# Mutations in a minibinder against a fibronectin type III-like domain

The target was a fibronectin type III-like domain-containing protein from Pseudomonadota.

Target sequence: MEARGSQLTASFEVENTGPREGAAVPQLYITLPDGHATPLRLIGWQKLTLKPGEKRSVQVVAEPRTLADFDAKARRWTIAAGTYHVQLARSASEPVQTAQVTLQAAQLP

Starting binder sequence: SDSSKNYRFFVVFQAGGEIDVAVSPGVTEKMAKRFVKRMDVSEKDKKRILKKLKKRIKELKEEAKQ

In silico complex, binder last:
């Protein structure tokens, strides 16, 4: 049984370029491609305390179900094909970076 | 406001063989190469990821000139 093709992994590199030690709390949110009016979905986050000049690599993994909606007609959890807008943010109201990920359609087991 | 400018970062997204990336202003090819070299992925995927990162870095530089 293979479902790894539906898992979204976000690998980050973060650098503190400022003069003070501080915390960064990168948060990943997505918006589904079919124009859902639902709020952003939080798919992962990390808290990082970085010294000046420090770089940190971290990984956030979104489970396939987090990307999916239930298709009542097919009676299965499905990931819709299309462009997902991914927002890297400090909070839901403080976006830092927005990107796009194009995913293929998939049905979960 | 200026605390958000004290961090630069990029992200590599991977799903089902699909790869895409996002970069913040200030990210350099050197930073991208160093990170990709250490990723636990195939050499084929490292090349794909680095190519996309370089493209996004170049795109940001072009946008900054406008």
């Amino acid at each position: 049984m293979e479902a790894r093709g539906s898992q979204l992994t976000a690998s980050f590199e973060v650098e503190n370029t400022g003069p003070r030690e501080g915390a960064a709390v990168p948060q990943l949110y997505i918006t589904l491609p079919d124009g859902h009016a639902t709020p952003l979905r939080l798919i992962g986050w990390q808290k990082l305390t970085l010294k000046p000049g420090e770089k940190r690599s971290v990984q956030v993994v979104a489970e396939p179900r987090t990307l999916a909606d239930f298709d009542a007609k097919a009676r299965r959890w499905t990931i819709a094909a299309g462009t997902y807008h991914v927002q890297l943010a400090r909070s839901a109201s403080e976006p830092v970076q927005t990107a796009q990920v194009t995913l293929q359609a998939a049905q979960l087991p | 406001s200026d605390s958000s400018k004290n961090y630069r970062f990029f992200v590599v997204f991977q799903a089902g063989g699909e790869i895409d990336v996002a970069v913040s202003p200030g990210v350099t090819e050197k930073m991208a190469k160093r990170f990709v070299k250490r990723m636990d992925v195939s050499e084929k995927d490292k090349k794909r990821i680095l190519k996309k990162l370089k493209k996004r870095i170049k795109e940001l530089k072009e946008e900054a000139k406008q």

All structures and binding effects described here were computed, and none was measured.

## The binder's paired strands

Step 1 changed binder Val23 to Gly and ranked worse than the starting design, which remained the template. Val23, in the second strand, had formed a backbone hydrogen bond with target Gln97, whereas Gly23 only grazed that residue. Binder Phe10 and Met31 also lost contact with target Glu13. Glycine's flexibility may have loosened the strand.

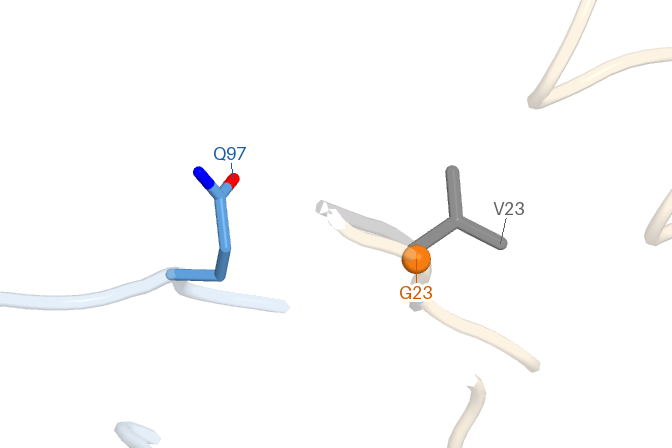
Val23 to Gly is shown near target Gln97, with the old side chain gray, the new one orange and target residues blue. These views use one predicted model apiece and draw its polar contacts as dashes; the text goes by what most predictions agree on, which may be fewer bonds.

In step 2, Val23 to Tyr ranked far lower and was dropped. Tyr23 made no stable target contact, and binder Asn6 lost its backbone pairing with target Gly18. The large ring may have been hard to accommodate in this pose.

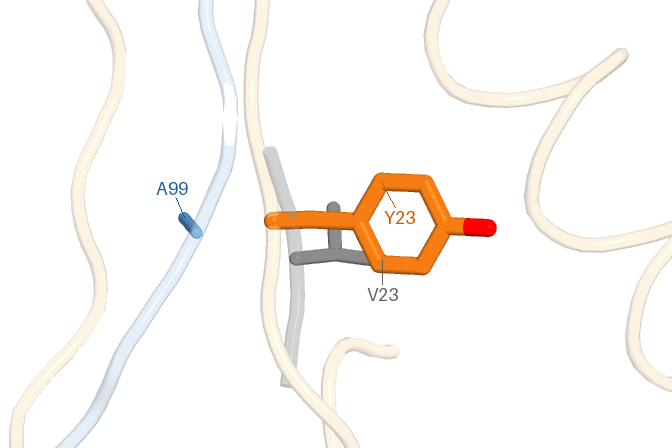
Val23 to Tyr is shown near target Ala99, with the old binder overlaid on the new pose.

Step 3 combined Phe10 to Met with Val23 to His, ranked better and became the template. In the first strand, Met10 kept the backbone pairing and side-chain contact with target Glu13, while His23 kept the backbone bond to target Gln97. These contacts did not explain the gain, and neither mutation could be credited alone.

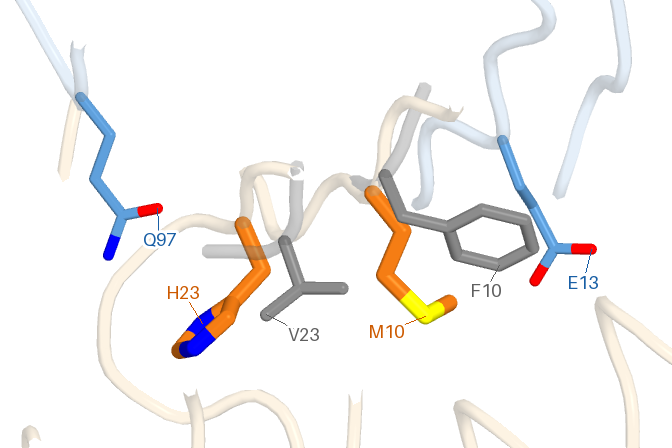
Phe10 to Met and Val23 to His are shown with target Glu13 and Gln97.

Step 4, Arg8 to Ser with His23 to Asn, was predicted to weaken binding and was not kept. Backbone bonds from these positions to target Glu15 and Gln97 survived, but Ser8 lacked the arginine's contact with target Thr17. Binder Arg38 also lost its salt bridge to target Glu13. Either mutation could have been responsible.

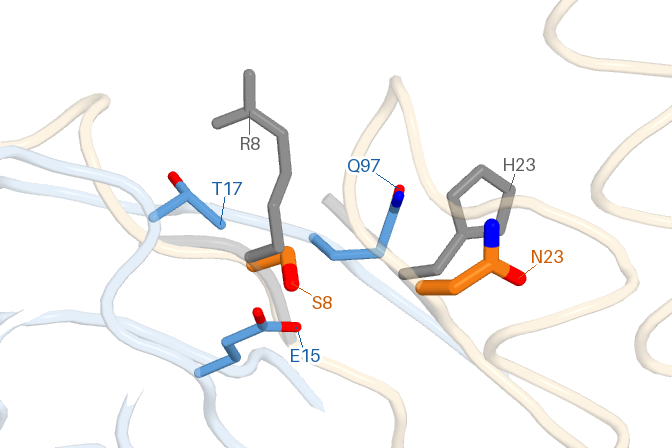
Arg8 to Ser and His23 to Asn are shown with target Glu15, Thr17 and Gln97.

## The second helix and the N-terminal loop

Arg56 to Ile, in step 5, ranked far worse and was discarded. From the binder's second helix, Arg56 had rested against target Gln97 and hydrogen-bonded to it. Ile56 held no lasting target contact, probably because its shorter, nonpolar side chain could neither reach as far nor donate a hydrogen bond.

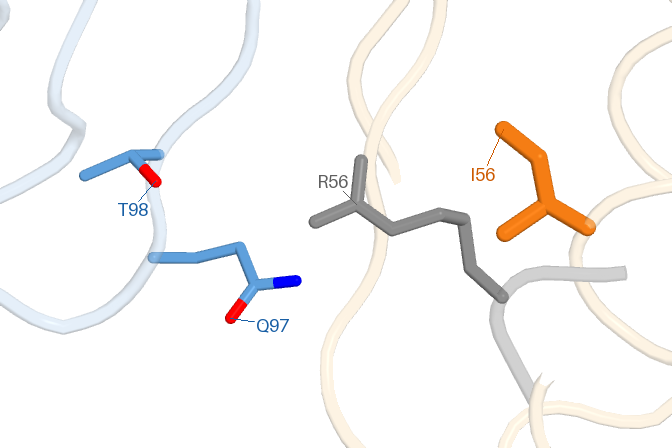
Arg56 to Ile is shown with target Gln97 and Thr98.

Step 6, Ser4 to Tyr, left the ranking about the same and the template unchanged. In the N-terminal loop, Ser4 had touched target Arg90 and bonded to it through the backbone. Tyr4 instead lay against target Val96, so a hydrophobic contact may have offset the lost polar one.

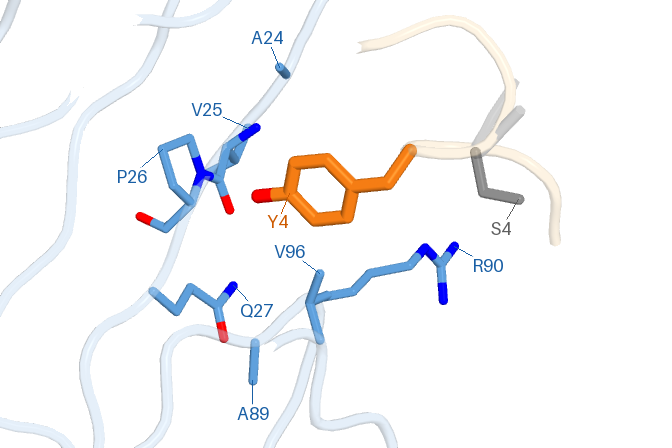
Ser4 to Tyr is shown among target residues including Pro26, Arg90 and Val96.

## The first strand and its register

Step 7 changed Arg8 to Val, ranked about level with the template and was not adopted. Arg8 had paired with the backbone of target Glu15 and touched Thr17, whereas Val8 only brushed target Glu13 and Glu15 in a shifted pose. The arginine therefore appeared dispensable at this stage.

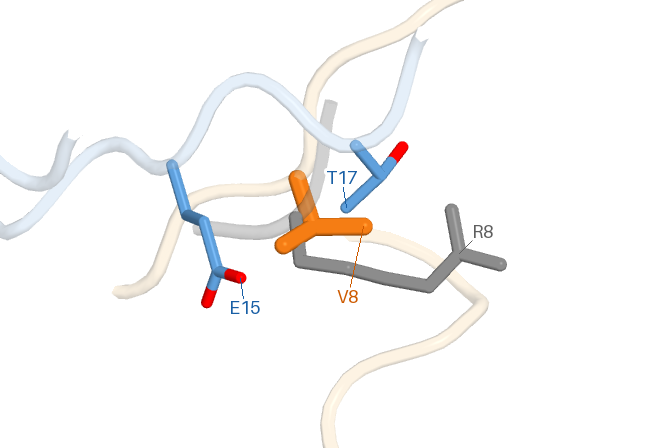
Arg8 to Val is shown with target Glu15 and Thr17.

Step 8 joined Val12 to Gly with Ala15 to Thr and ranked far lower, so both were dropped. Val12 had paired with the backbone of target Ser11, and Ala15 had touched target Val101. The variant could not be placed reliably on the target. Glycine may have destabilized the pairing strand, or threonine may have crowded its end, but the effects were not separated.

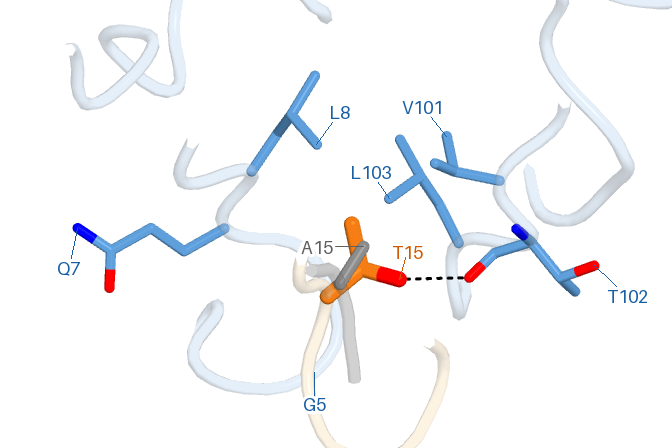
Ala15 to Thr is shown among target residues including Leu8, Val101 and Leu103.

In step 9, Phe13 to Tyr was predicted to strengthen binding and gave the new template. Phe13 had occupied a hydrophobic patch formed by target Leu8, Ala10, Leu28, Val86, Ala99 and Val101. Tyr13 instead lay against target Thr9, paired with its backbone and hydrogen-bonded to target Ser11.

The strand's register, meaning which residues pair across the interface, also moved: binder Ser4 replaced Asn6 opposite target Thr17. Binder Met10 and Val12 now covered the hydrophobic surface. The added hydroxyl may have disfavored burial of the ring and so promoted this arrangement.

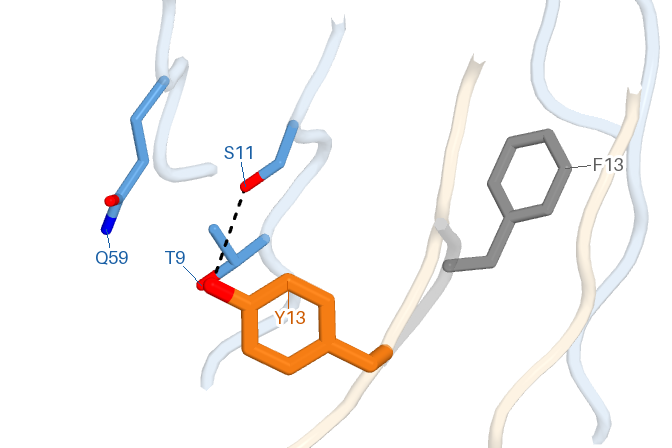
Phe13 to Tyr is shown with target Thr9, Ser11 and Gln59, with the old binder overlaid on the new pose.

Met10 to Leu, in step 10, made little difference to the ranking and was not retained. Met10 had nestled against target Leu88, Gln97, Thr98 and Ala99. Leu10 instead paired with the backbone of target Glu13, and binder Asn6 returned to target Thr17. The earlier register thus seemed to remain a close competitor.

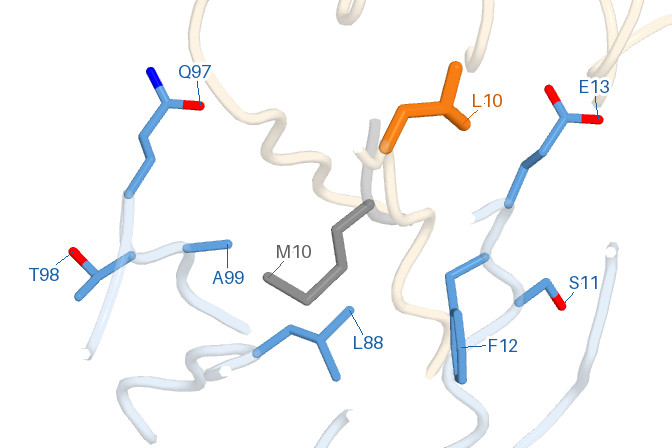
Met10 to Leu is shown among target residues including Glu13, Leu88, Gln97 and Ala99.

Step 11, Ser4 to Gly with Val12 to Tyr, ranked far worse and was rejected. Gly4 preserved the backbone bonds to target Thr17. Val12 had contacted target Leu8, Val86, Ala99 and Val101, whereas Tyr12 reached toward target Leu28 and Leu88 and bonded to the backbone of Gln97. Binder Tyr7 and His23 lost their own bonds to that glutamine. The ring may have displaced useful contacts, although greater flexibility at Gly4 could also have contributed.

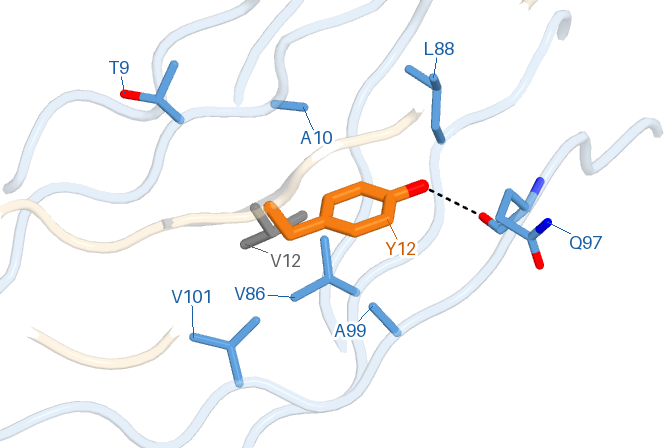
Val12 to Tyr is shown among target residues including Val86, Leu88, Gln97 and Ala99.

Step 12 changed Phe9 to His with no clear change in rank, and the template stood. Phe9 had only skimmed the target around Phe12 and Gln97. His9 settled against target Val14 and Leu88 as binder Asn6 again paired with target Thr17. The return toward the earlier register brought no net advantage.

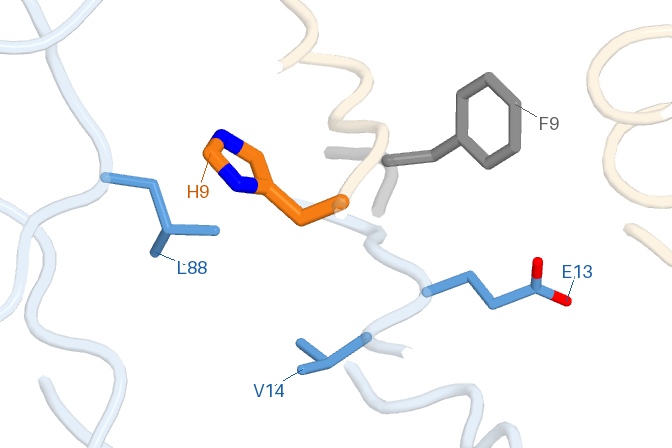
Phe9 to His is shown with target Glu13, Val14 and Leu88, with the old binder overlaid on the new pose.

## The strand ends and flanking positions

Lys5 to Glu with Ala22 to Glu, in step 13, ranked lower and was set aside. Lys5 had contacted target Asn16, Gly22 and Ala24 and made a backbone bond to Arg90. In the shifted pose, Glu5 had only a backbone bond to target Thr17, and Glu22 lost the alanine's contact with target Gln97. The added negative charges may have suited these largely uncharged surfaces poorly, but neither was tested alone.

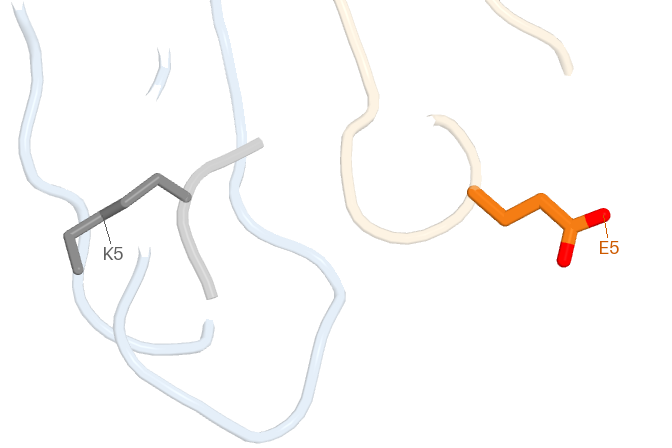
Lys5 to Glu is shown with the old binder overlaid on the new pose and no target residue close enough to draw.

Step 14, His23 to Ala, ranked higher and was carried forward as the template. The backbone bond from position 23 to target Gln97 disappeared, and Ala23 made only slight contact with target Ala99. The pose shifted, adding backbone pairing between binder Ser4 and target Gly18 and between binder Arg8 and target Glu13. Binder Phe9 now filled the hydrophobic surface around target Phe12, Leu28 and Leu88. The gain was probably indirect, with a small side chain allowing the strands to settle without glycine's flexibility.

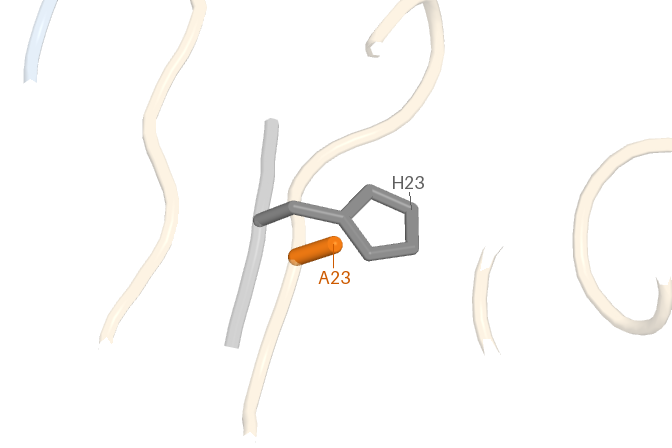
His23 to Ala is shown with the old binder overlaid on the new pose and no target residue near enough to draw.

In step 15, Glu18 to Lys ranked about the same and was not taken up. Both side chains, in the binder's second strand, rested against target Gln104. That partner is neutral, which may explain why reversing the charge mattered little.

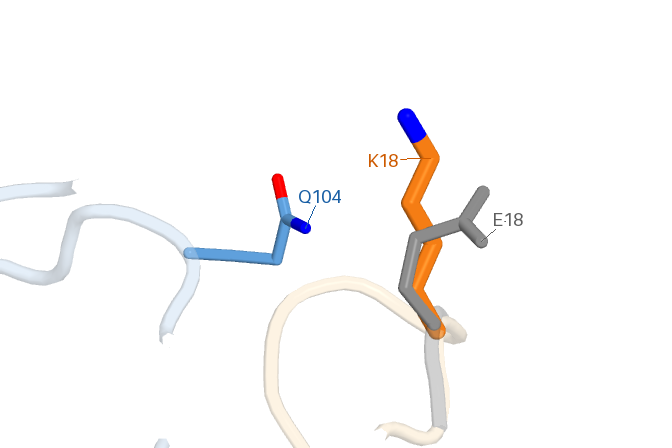
Glu18 to Lys is shown with target Gln104.

Step 16, Asn6 to Leu, was predicted to weaken binding, so Asn6 stayed. Leu6 kept the backbone pairing with target Glu15 and added contact with Thr17. However, the pose moved, separating binder Ser4 from target Gly18 and binder Phe9 from target Phe12. Those losses may have outweighed the local gain.

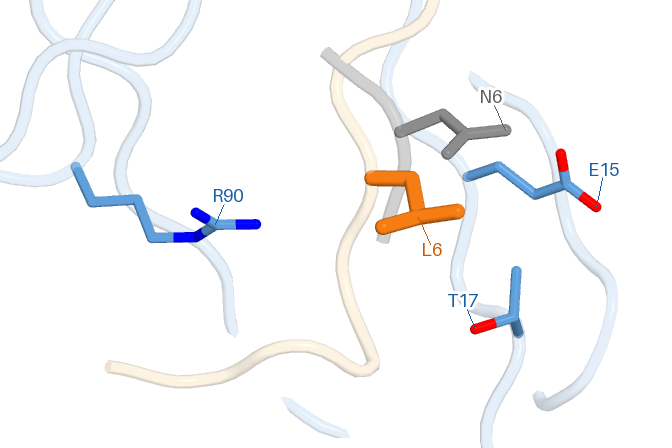
Asn6 to Leu is shown with target Glu15, Thr17 and Arg90.

Ala22 to Val ranked worse in step 17 and was not kept. Ala22 had sat against target Val101, whereas Val22 met target Gln97 and Ala99 in a shifted pose. The same Ser4 and Phe9 contacts were lost as in step 16, suggesting that the branched side chain did not fit the template's arrangement.

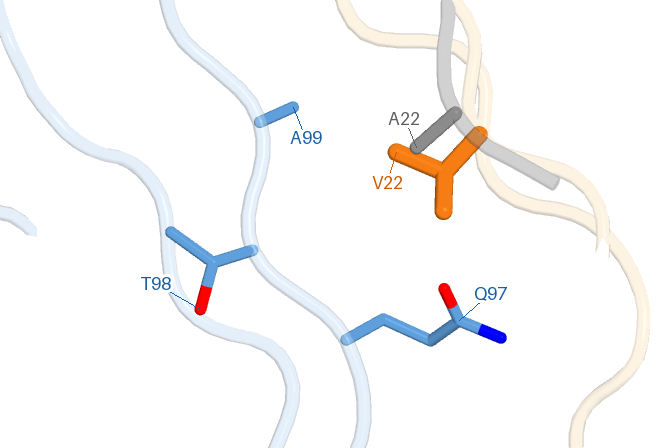
Ala22 to Val is shown with target Gln97, Thr98 and Ala99, with the old binder overlaid on the new pose.

Step 18, Asp2 to Gly, left the rank essentially unchanged and was not adopted. Asp2 had formed a salt bridge with target Arg90, while Gly2 had no persistent contact. An ion pair on a probably mobile terminus evidently contributed little.

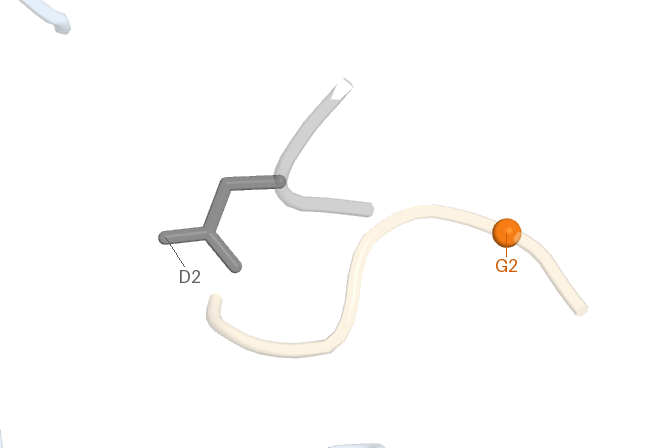
Asp2 to Gly is shown with the old binder overlaid on the new pose and no target residue within drawing range.

## The resulting complex

The best design was the template from step 14, carrying Phe10 to Met, Phe13 to Tyr and Val23 to Ala. It ranked far better than the start, and its interface was predicted with confidence.

Final binder sequence: SDSSKNYRFMVVYQAGGEIDVAASPGVTEKMAKRFVKRMDVSEKDKKRILKKLKKRIKELKEEAKQ

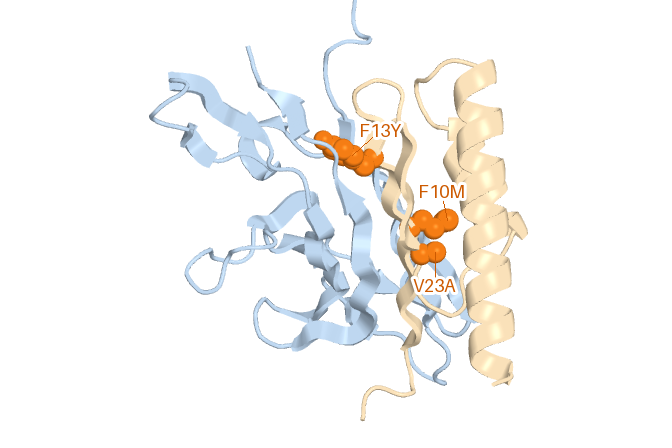
The whole complex is shown with the target pale blue, the binder pale orange and side chains that differ from the start as orange spheres.

## What the target favored

The predictions favored a binder strand paired along the target's exposed strand edge. In the best design, binder Ser4, Asn6, Arg8, Met10, Val12 and Gln14 made backbone bonds to target Thr17 and Gly18, Glu15, Glu13, Ser11, Thr9 and Gln7, respectively. Binder Arg8 added a salt bridge to target Glu15.

Hydrophobic and aromatic side chains suited the intervening positions. Binder Tyr7 covered target Val14, Pro26, Leu88 and Val96, Phe9 lay among target Phe12, Leu28, Val86 and Leu88, and Val11 met target Leu8 and Val86. Binder Tyr13 ended up beside target Leu8 and Leu103, hydrogen-bonded to the backbone of Gln104. Alanine was favored at binder positions 22 and 23, while the charges at positions 2 and 18 mattered little.

The predictions argued against glycine or tyrosine at binder position 23, valine at 22, leucine at 6 and isoleucine in place of Arg56. Glycine or tyrosine at 12 and glutamate at 5 or 22 were also suspect, although tested only in paired mutations. Because single mutations could move the whole strand, new local contacts were favorable only when the wider pairing and packing held up.